Researcher: The target is a thioredoxin family protein from the TACK group of archaea: MKIGESMPSFKLKDIYGREISEEDFKDKRILVLIFASNVCPVYRDYEDRIIQIQKEYRNKNVQIIAINSNAGEKESIEEMKKRAIEKGYNFPYLKDESQELATKLGAICTPHVFIFDEKRKLRYQGRIDDNRNPNLVKSNDLRKALDLLLESKEIQEPITRPFGCSIVWKN

The starting binder is: NDKDFRERAKKMAEEIGEIAEQALEIAGSAKIYFKFLDNNKDRFEEIAEKYKIDPKYFEEFMKYLKERAEKAEKEKKKKKKQ

The predicted pose of the binder on its target:
Amino acid sequence: MKIGESMPSFKLKDIYGREISEEDFKDKRILVLIFASNVCPVYRDYEDRIIQIQKEYRNKNVQIIAINSNAGEKESIEEMKKRAIEKGYNFPYLKDESQELATKLGAICTPHVFIFDEKRKLRYQGRIDDNRNPNLVKSNDLRKALDLLLESKEIQEPITRPFGCSIVWKN
Amino acid sequence: NDKDFRERAKKMAEEIGEIAEQALEIAGSAKIYFKFLDNNKDRFEEIAEKYKIDPKYFEEFMKYLKERAEKAEKEKKKKKKQ
Repeated sequence: MKIGESMPSFKLKDIYGREISEEDFKDKRILVLIFASNVCPVYRDYEDRIIQIQKEYRNKNVQIIAINSNAGEKESIEEMKKRAIEKGYNFPYLKDESQELATKLGAICTPHVFIFDEKRKLRYQGRIDDNRNPNLVKSNDLRKALDLLLESKEIQEPITRPFGCSIVWKN
Repeated sequence: NDKDFRERAKKMAEEIGEIAEQALEIAGSAKIYFKFLDNNKDRFEEIAEKYKIDPKYFEEFMKYLKERAEKAEKEKKKKKKQ
């Protein structure tokens, strides 16, 4: 997906069985879509950081939305609910059963971040930060992108290379 | 006015309760449930603000959610001893 392109529409089930669309977040200034997995070790290393980022940015009208596009029984909505509650997720966790959203965005791994502005144009895609180990982080790419958007400034590096477990595609 | 407040409070309780009830059921311990509530407190405050709920009432509601988990854990301990 190219910077400046419009966010695709979606209608996905959340962990409570409710159907969620992008319209449910129309009152949020910035949307952050993060591709997620119940079992990916790299994504799991980031869960606490994603929770903390949501806490810090909620009062600035930023909404994180986690998207599980992985095939497999361990990636079911029931398993997503167990993981979300065990870890204390404070953001919506949606199932991309058809994998259409992952395909349209060009997601390749978990985690993979996509940030959309007030007009729902893509302003950033890539990694959360530069290291699985939080003590070794030297570049807080997601936080920097959010701060620049909130200040109405240009994101100088709008594309970073994501790393993590490959999305498990259906055949 | 009093009827209006009760209706807004009911809507808040239903919206937050849908999330909290499933968390209580799945958490398996008060510790996990309390962490979930703490992580989601700002999210629940946002819901309470949507319904124009007095902050003191919201804090009492959060206390109620924690007390429910403690009561449920005590009842499970009684059943295991029997």

Where do they meet?

Modeller: The binder's first helix lies against the target's Tyr16, Arg18, Lys81, Lys82 and Ile85. Its second covers target Ile85 and the loop from Gly88 to Asn90, and reaches the positively charged Lys55, Arg58 and Lys28. All structures and binding outcomes here are predicted, not measured.

Researcher: The first trial changes the binder's isoleucine 26 to leucine, aspartate 42 to alanine and arginine 43 to leucine. What happens?

Modeller: Computed binding goes down sharply, and the binder has no reliable placement. Ile26, on the first helix, originally touches target Lys81, Lys82 and Ile85, while Asp42 and Arg43, on the second, meet target Arg58. Alanine cannot keep aspartate's salt bridge, but any of the mutations could be responsible.

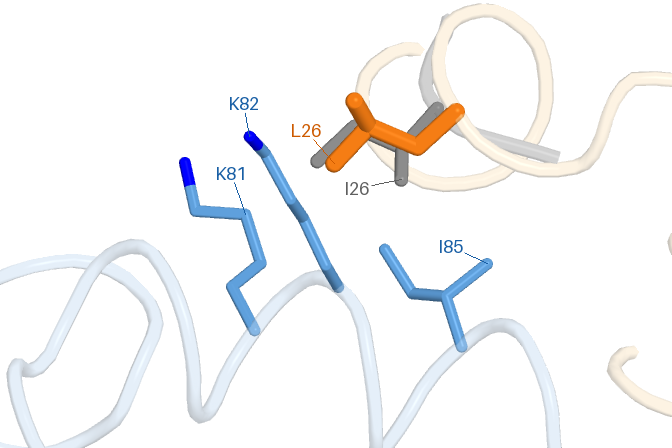
Isoleucine 26 to leucine beside target Lys81, Lys82 and Ile85, with the old side chain gray, the new orange and target residues blue. Here and below, any dashes link polar atoms that lie close in one sampled model; a bond that most other predictions lack is treated as absent in the text.

Researcher: What about isoleucine 26 to threonine with phenylalanine 36 to tryptophan?

Modeller: This design is predicted to bind better and becomes the running best. Thr26 keeps isoleucine's neighbours, and Trp36, on the second helix, rests against target Ile85 and Gly88 as phenylalanine does. Binder Ile32 now also reaches Ile85, though binder Glu18 loses its salt bridge to target Arg18. The larger ring may cover the patch more fully, and threonine may suit the lysine-lined edge, but their effects cannot be separated.

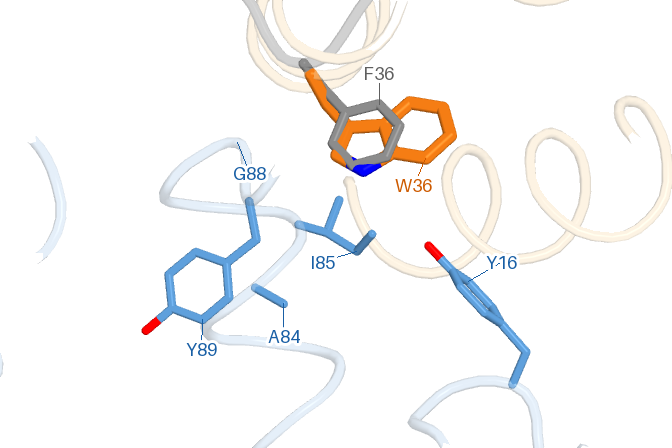
Phenylalanine 36 to tryptophan among target Tyr16, Ile85, Gly88 and Tyr89.

Researcher: With those carried forward, how do isoleucine 19 to leucine, aspartate 42 to serine and arginine 43 to lysine fare?

Modeller: Computed binding goes down a long way. Leu19, on the first helix, keeps target Tyr16 but loses Arg18. Lys43 still meets target Arg58, whereas Ser42 only grazes it, without a salt bridge. The binder shifts, and its Glu46 no longer lies snugly against that arginine.

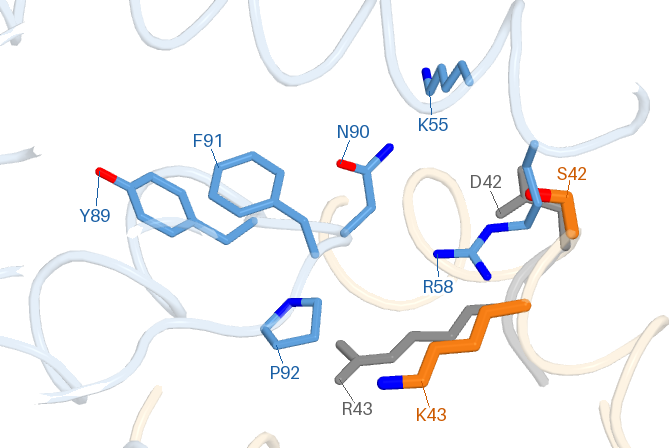
Arginine 43 to lysine and aspartate 42 to serine near target Lys55, Arg58 and Asn90.

Researcher: And lysine 35 to leucine, asparagine 40 to tyrosine and aspartate 42 to methionine, all on the second helix?

Modeller: That variant is predicted to bind far worse, with no dependable arrangement. In the running best, Lys35 only brushes target Lys87, but Asn40 hydrogen-bonds to the backbone of target Tyr89. A bulky ring probably cannot reproduce that bond, and methionine has no charge to offer target Arg58.

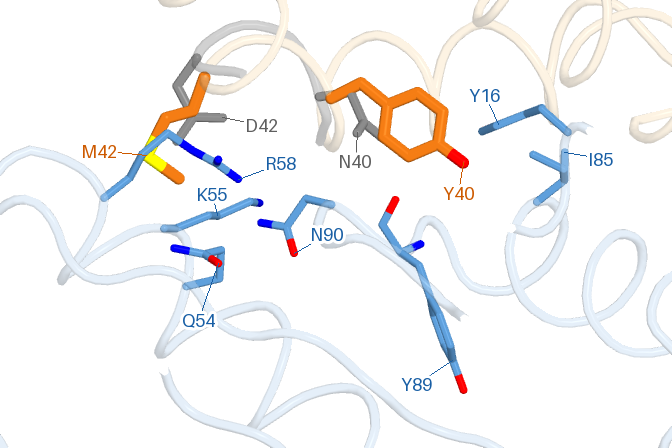
Asparagine 40 to tyrosine and aspartate 42 to methionine, overlaid on the earlier pose near target Arg58, Tyr89 and Asn90.

Researcher: Take isoleucine 32 to leucine, asparagine 40 to tryptophan and aspartate 42 to glutamate.

Modeller: Computed binding goes down steeply, leaving the binder's position uncertain. Leucine keeps the greasy character that Ile32 brings to target Ile85, and glutamate keeps the charge facing target Arg58. Tryptophan, replacing a small amide beside target Tyr89 and Asn90, is the most drastic change and so a plausible suspect.

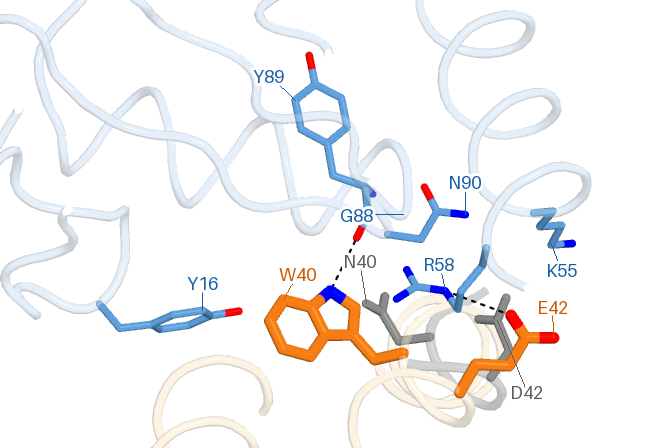
Asparagine 40 to tryptophan and aspartate 42 to glutamate near target Arg58, Tyr89 and Asn90.

Researcher: How about isoleucine 32 to proline, aspartate 42 to glutamate and glutamate 46 to aspartate?

Modeller: The prediction is for much worse binding, and no convincing complex emerges. Proline may distort the second helix where Ile32 meets target Ile85. Further along, Glu46 normally forms salt bridges with target Lys28 and Arg58, and swapping the two acids preserves their charge but alters their reach.

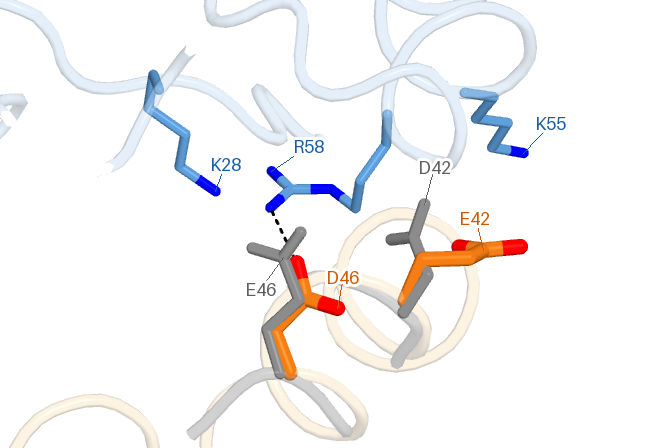
Glutamate 46 to aspartate and aspartate 42 to glutamate beside target Lys28, Lys55 and Arg58.

Researcher: What comes of glutamine 22 to histidine, isoleucine 32 to valine and aspartate 42 to asparagine?

Modeller: Computed binding goes down heavily. On the first helix, His22 keeps glutamine's hydrogen bond to target Lys81 but loses the one to the backbone of target Tyr16. The shorter Val32 only skims target Ile85 and Glu86. Asn42 trades the salt bridge for hydrogen bonds to target Arg58 and the Lys55 backbone, and binder Asn39 gains contacts, but these evidently do not compensate.

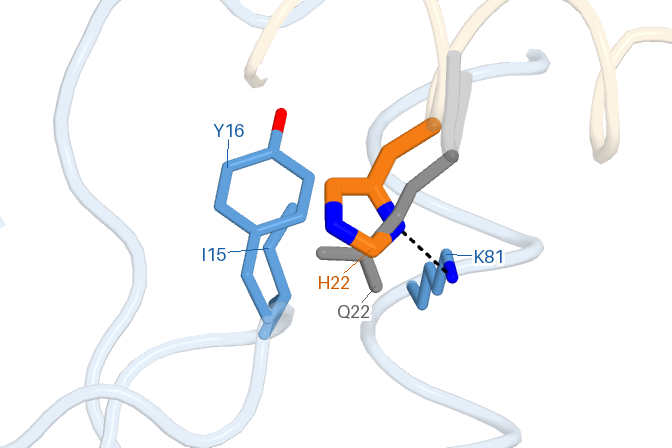
Glutamine 22 to histidine beside target Ile15, Tyr16 and Lys81.

Researcher: Suppose it is glutamine 22 to tyrosine, with aspartate 42 to glutamate and glutamate 46 to aspartate.

Modeller: It is predicted to bind far worse, without a trustworthy placement. Gln22's amide can both donate and accept hydrogen bonds, linking target Tyr16 and Lys81, and tyrosine is unlikely to match that geometry. The swapped acids facing target Arg58 could also contribute.

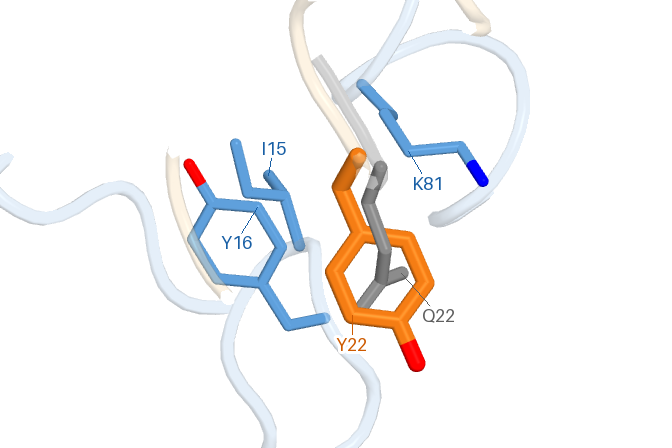
Glutamine 22 to tyrosine beside target Ile15, Tyr16 and Lys81.

Researcher: What of tryptophan 36 to phenylalanine, aspartate 42 to leucine and arginine 43 to lysine?

Modeller: There is a large drop in computed binding. Phe36 still covers target Ile85 and Gly88. Leu42 lies against target Arg58 without a salt bridge, and Lys43 hardly reaches that arginine. With those changes alongside, the trial does not isolate tryptophan's worth.

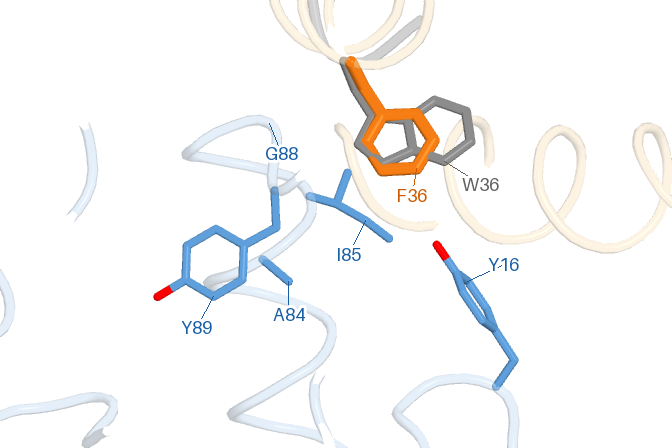
Tryptophan 36 to phenylalanine among target Tyr16, Ile85, Gly88 and Tyr89.

Researcher: And glutamine 22 to phenylalanine, isoleucine 32 to phenylalanine and arginine 43 to glutamine?

Modeller: These are predicted to make binding much worse. Phe22 stays against target Tyr16 and Lys81 but cannot hydrogen-bond to them. Phe32 leaves target Ile85 for Glu86, a poor partner for a nonpolar ring. Gln43 only grazes target Arg58 and Asn90, and binder Thr26 loses target Lys82.

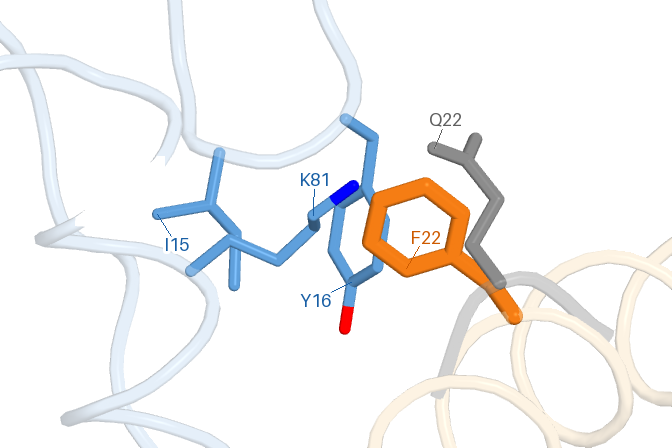
Glutamine 22 to phenylalanine beside target Ile15, Tyr16 and Lys81.

Researcher: How does tryptophan 36 to methionine with asparagine 39 to valine do?

Modeller: Computed binding goes down markedly, and the complex is unresolved. Asn39, on the second helix, ordinarily hydrogen-bonds to target Lys55 and the Gly88 backbone, which valine's side chain cannot do. Flexible methionine also lacks the broad face that tryptophan lays over target Ile85 and Gly88.

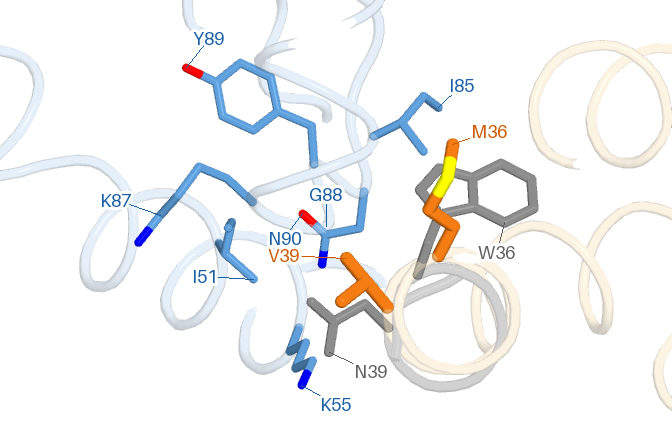
Asparagine 39 to valine and tryptophan 36 to methionine, overlaid on the earlier pose near target Lys55, Ile85 and Gly88.

Researcher: Consider isoleucine 32 to alanine, asparagine 39 to aspartate and glutamate 46 to methionine.

Modeller: The design is predicted to bind far worse and cannot be positioned reliably. Aspartate might suit target Lys55, but it cannot donate a hydrogen bond to the target's Gly88 carbonyl. Alanine offers target Ile85 little surface, and methionine forfeits the salt bridges to target Lys28 and Arg58.

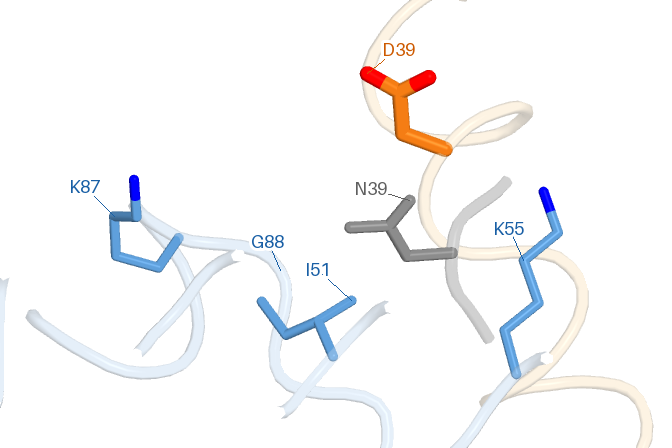
Asparagine 39 to aspartate near target Ile51, Lys55, Lys87 and Gly88.

Researcher: What about aspartate 42 to isoleucine, arginine 43 to histidine and glutamate 46 to aspartate?

Modeller: Computed binding goes down, though less drastically. Asp46 keeps the salt bridges to target Lys28 and Arg58. Ile42 touches Arg58 without pairing charges, and His43 has no lasting partner. Binder Asn39 and Asn40 also sit less closely against the target, suggesting a looser second helix.

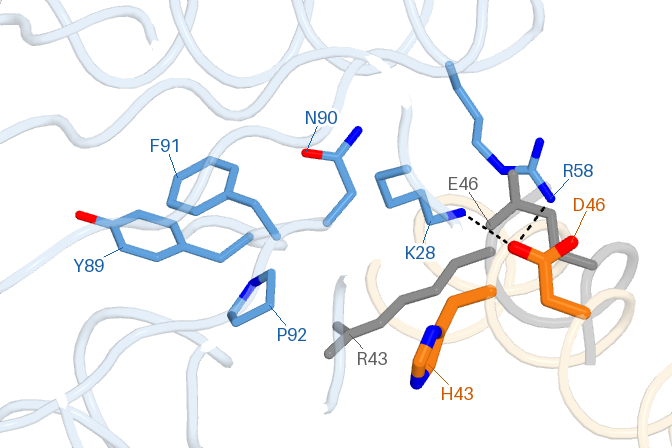
Glutamate 46 to aspartate and arginine 43 to histidine near target Lys28, Arg58 and Asn90.

Researcher: And glutamine 22 to alanine, asparagine 39 to leucine and glutamate 46 to histidine?

Modeller: Far worse binding is predicted, with no credible placement. The mutations remove the amides that bond to target Tyr16, Lys81, Lys55 and Gly88, plus the acid facing target Lys28 and Arg58. Polar anchoring is probably weakened on both helices at once.

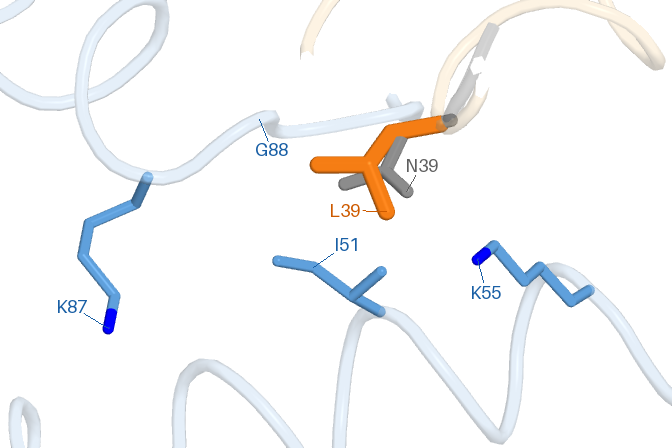
Asparagine 39 to leucine, overlaid on the earlier pose near target Ile51, Lys55 and Gly88.

Researcher: How do isoleucine 19 to leucine, alanine 23 to leucine and glutamate 46 to leucine turn out?

Modeller: Computed binding goes down greatly, and the binder's location is unclear. Ala23, on the first helix, already touches target Ile85, so leucine may crowd it. Leu19 reshapes the side chain facing target Tyr16, and Leu46 cannot pair charges with target Lys28 or Arg58.

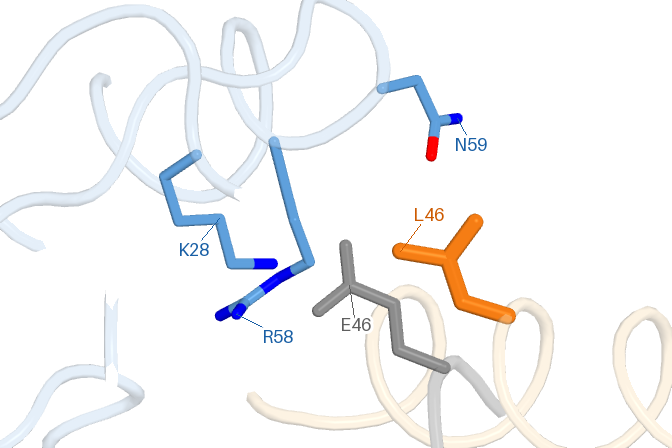
Glutamate 46 to leucine near target Lys28, Arg58 and Asn59.

Researcher: Take isoleucine 19 to valine, arginine 43 to histidine and tyrosine 57 to phenylalanine.

Modeller: Computed binding goes up, making this the running best. Val19 keeps target Tyr16 but loses Arg18. His43 rests against target Arg58 and removes an arginine that sits near the like-charged target Arg18. Position 57, on the third helix, has no persistent target contact either way. Relieving repulsion may help, but His43 also appears in a poorer variant, and binder Asp42 now loses its salt bridge to Arg58. The contacts don't fully explain the gain.

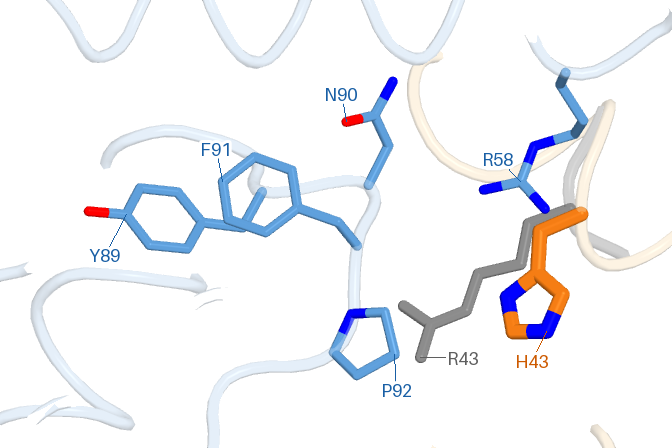
Arginine 43 to histidine near target Arg58, Tyr89 and Asn90.

Researcher: Building on that design, what about isoleucine 32 to tyrosine and tryptophan 36 to lysine?

Modeller: It is predicted to bind much worse, with no settled complex. Both original residues cover target Ile85. Lysine brings positive charge to a nonpolar patch flanked by the target's own lysines, and tyrosine may be too bulky for isoleucine's place.

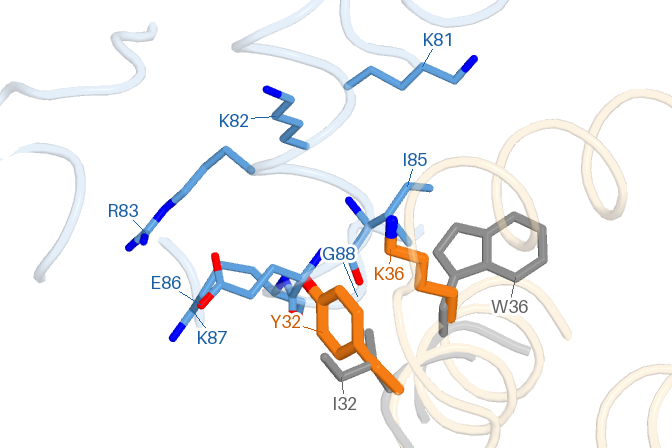
Tryptophan 36 to lysine and isoleucine 32 to tyrosine, overlaid on the earlier pose near target Ile85, Lys87 and Gly88.

Researcher: Which design is best overall?

Modeller: The one carrying Val19, Thr26, Trp36, His43 and Phe57. It is predicted to bind better than the start, with a confidently modelled interface: NDKDFRERAKKMAEEIGEVAEQALETAGSAKIYFKWLDNNKDHFEEIAEKYKIDPKFFEEFMKYLKERAEKAEKEKKKKKKQ

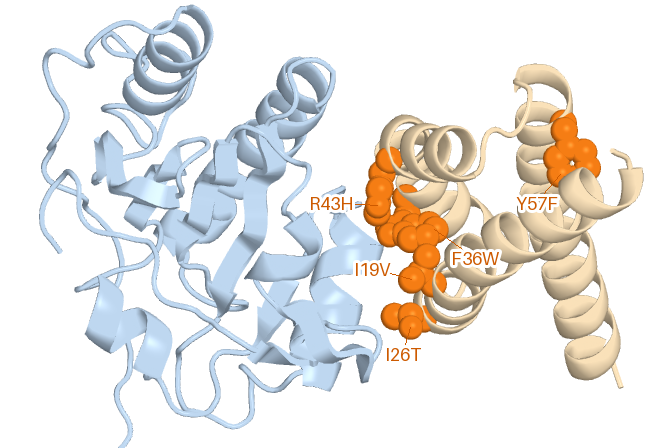
The final complex, with the target pale blue, the binder pale orange and side chains that differ from the start as orange spheres.

Researcher: So what does this target want from a binder?

Modeller: Mutations always come in groups, so individual preferences are inferences. The predictions favor a close-fitting cover over target Ile85: small Ala23, compact Thr26, branched Ile32 and aromatic Trp36, which extends over target Gly88. Nearby, the binder's nonpolar Val19 meets target Tyr16.

Around that patch they favor the binder's amides, with Gln22 bonding to target Lys81 and the Tyr16 backbone, Asn39 to the Gly88 backbone, and Asn40 to the Tyr89 backbone. They also favor an acid at binder position 46, facing target Lys28 and Arg58, with His43 alongside. Binder Asp42 seems worth keeping, since every variant replacing it is predicted to bind worse, although the best design does without its salt bridge.

The changes to avoid, on these predictions, are rings or greasy side chains in place of the amides, loss of the negative charge at position 46, and extra bulk at 23 or 32, proline at 32 or positive charge at 36.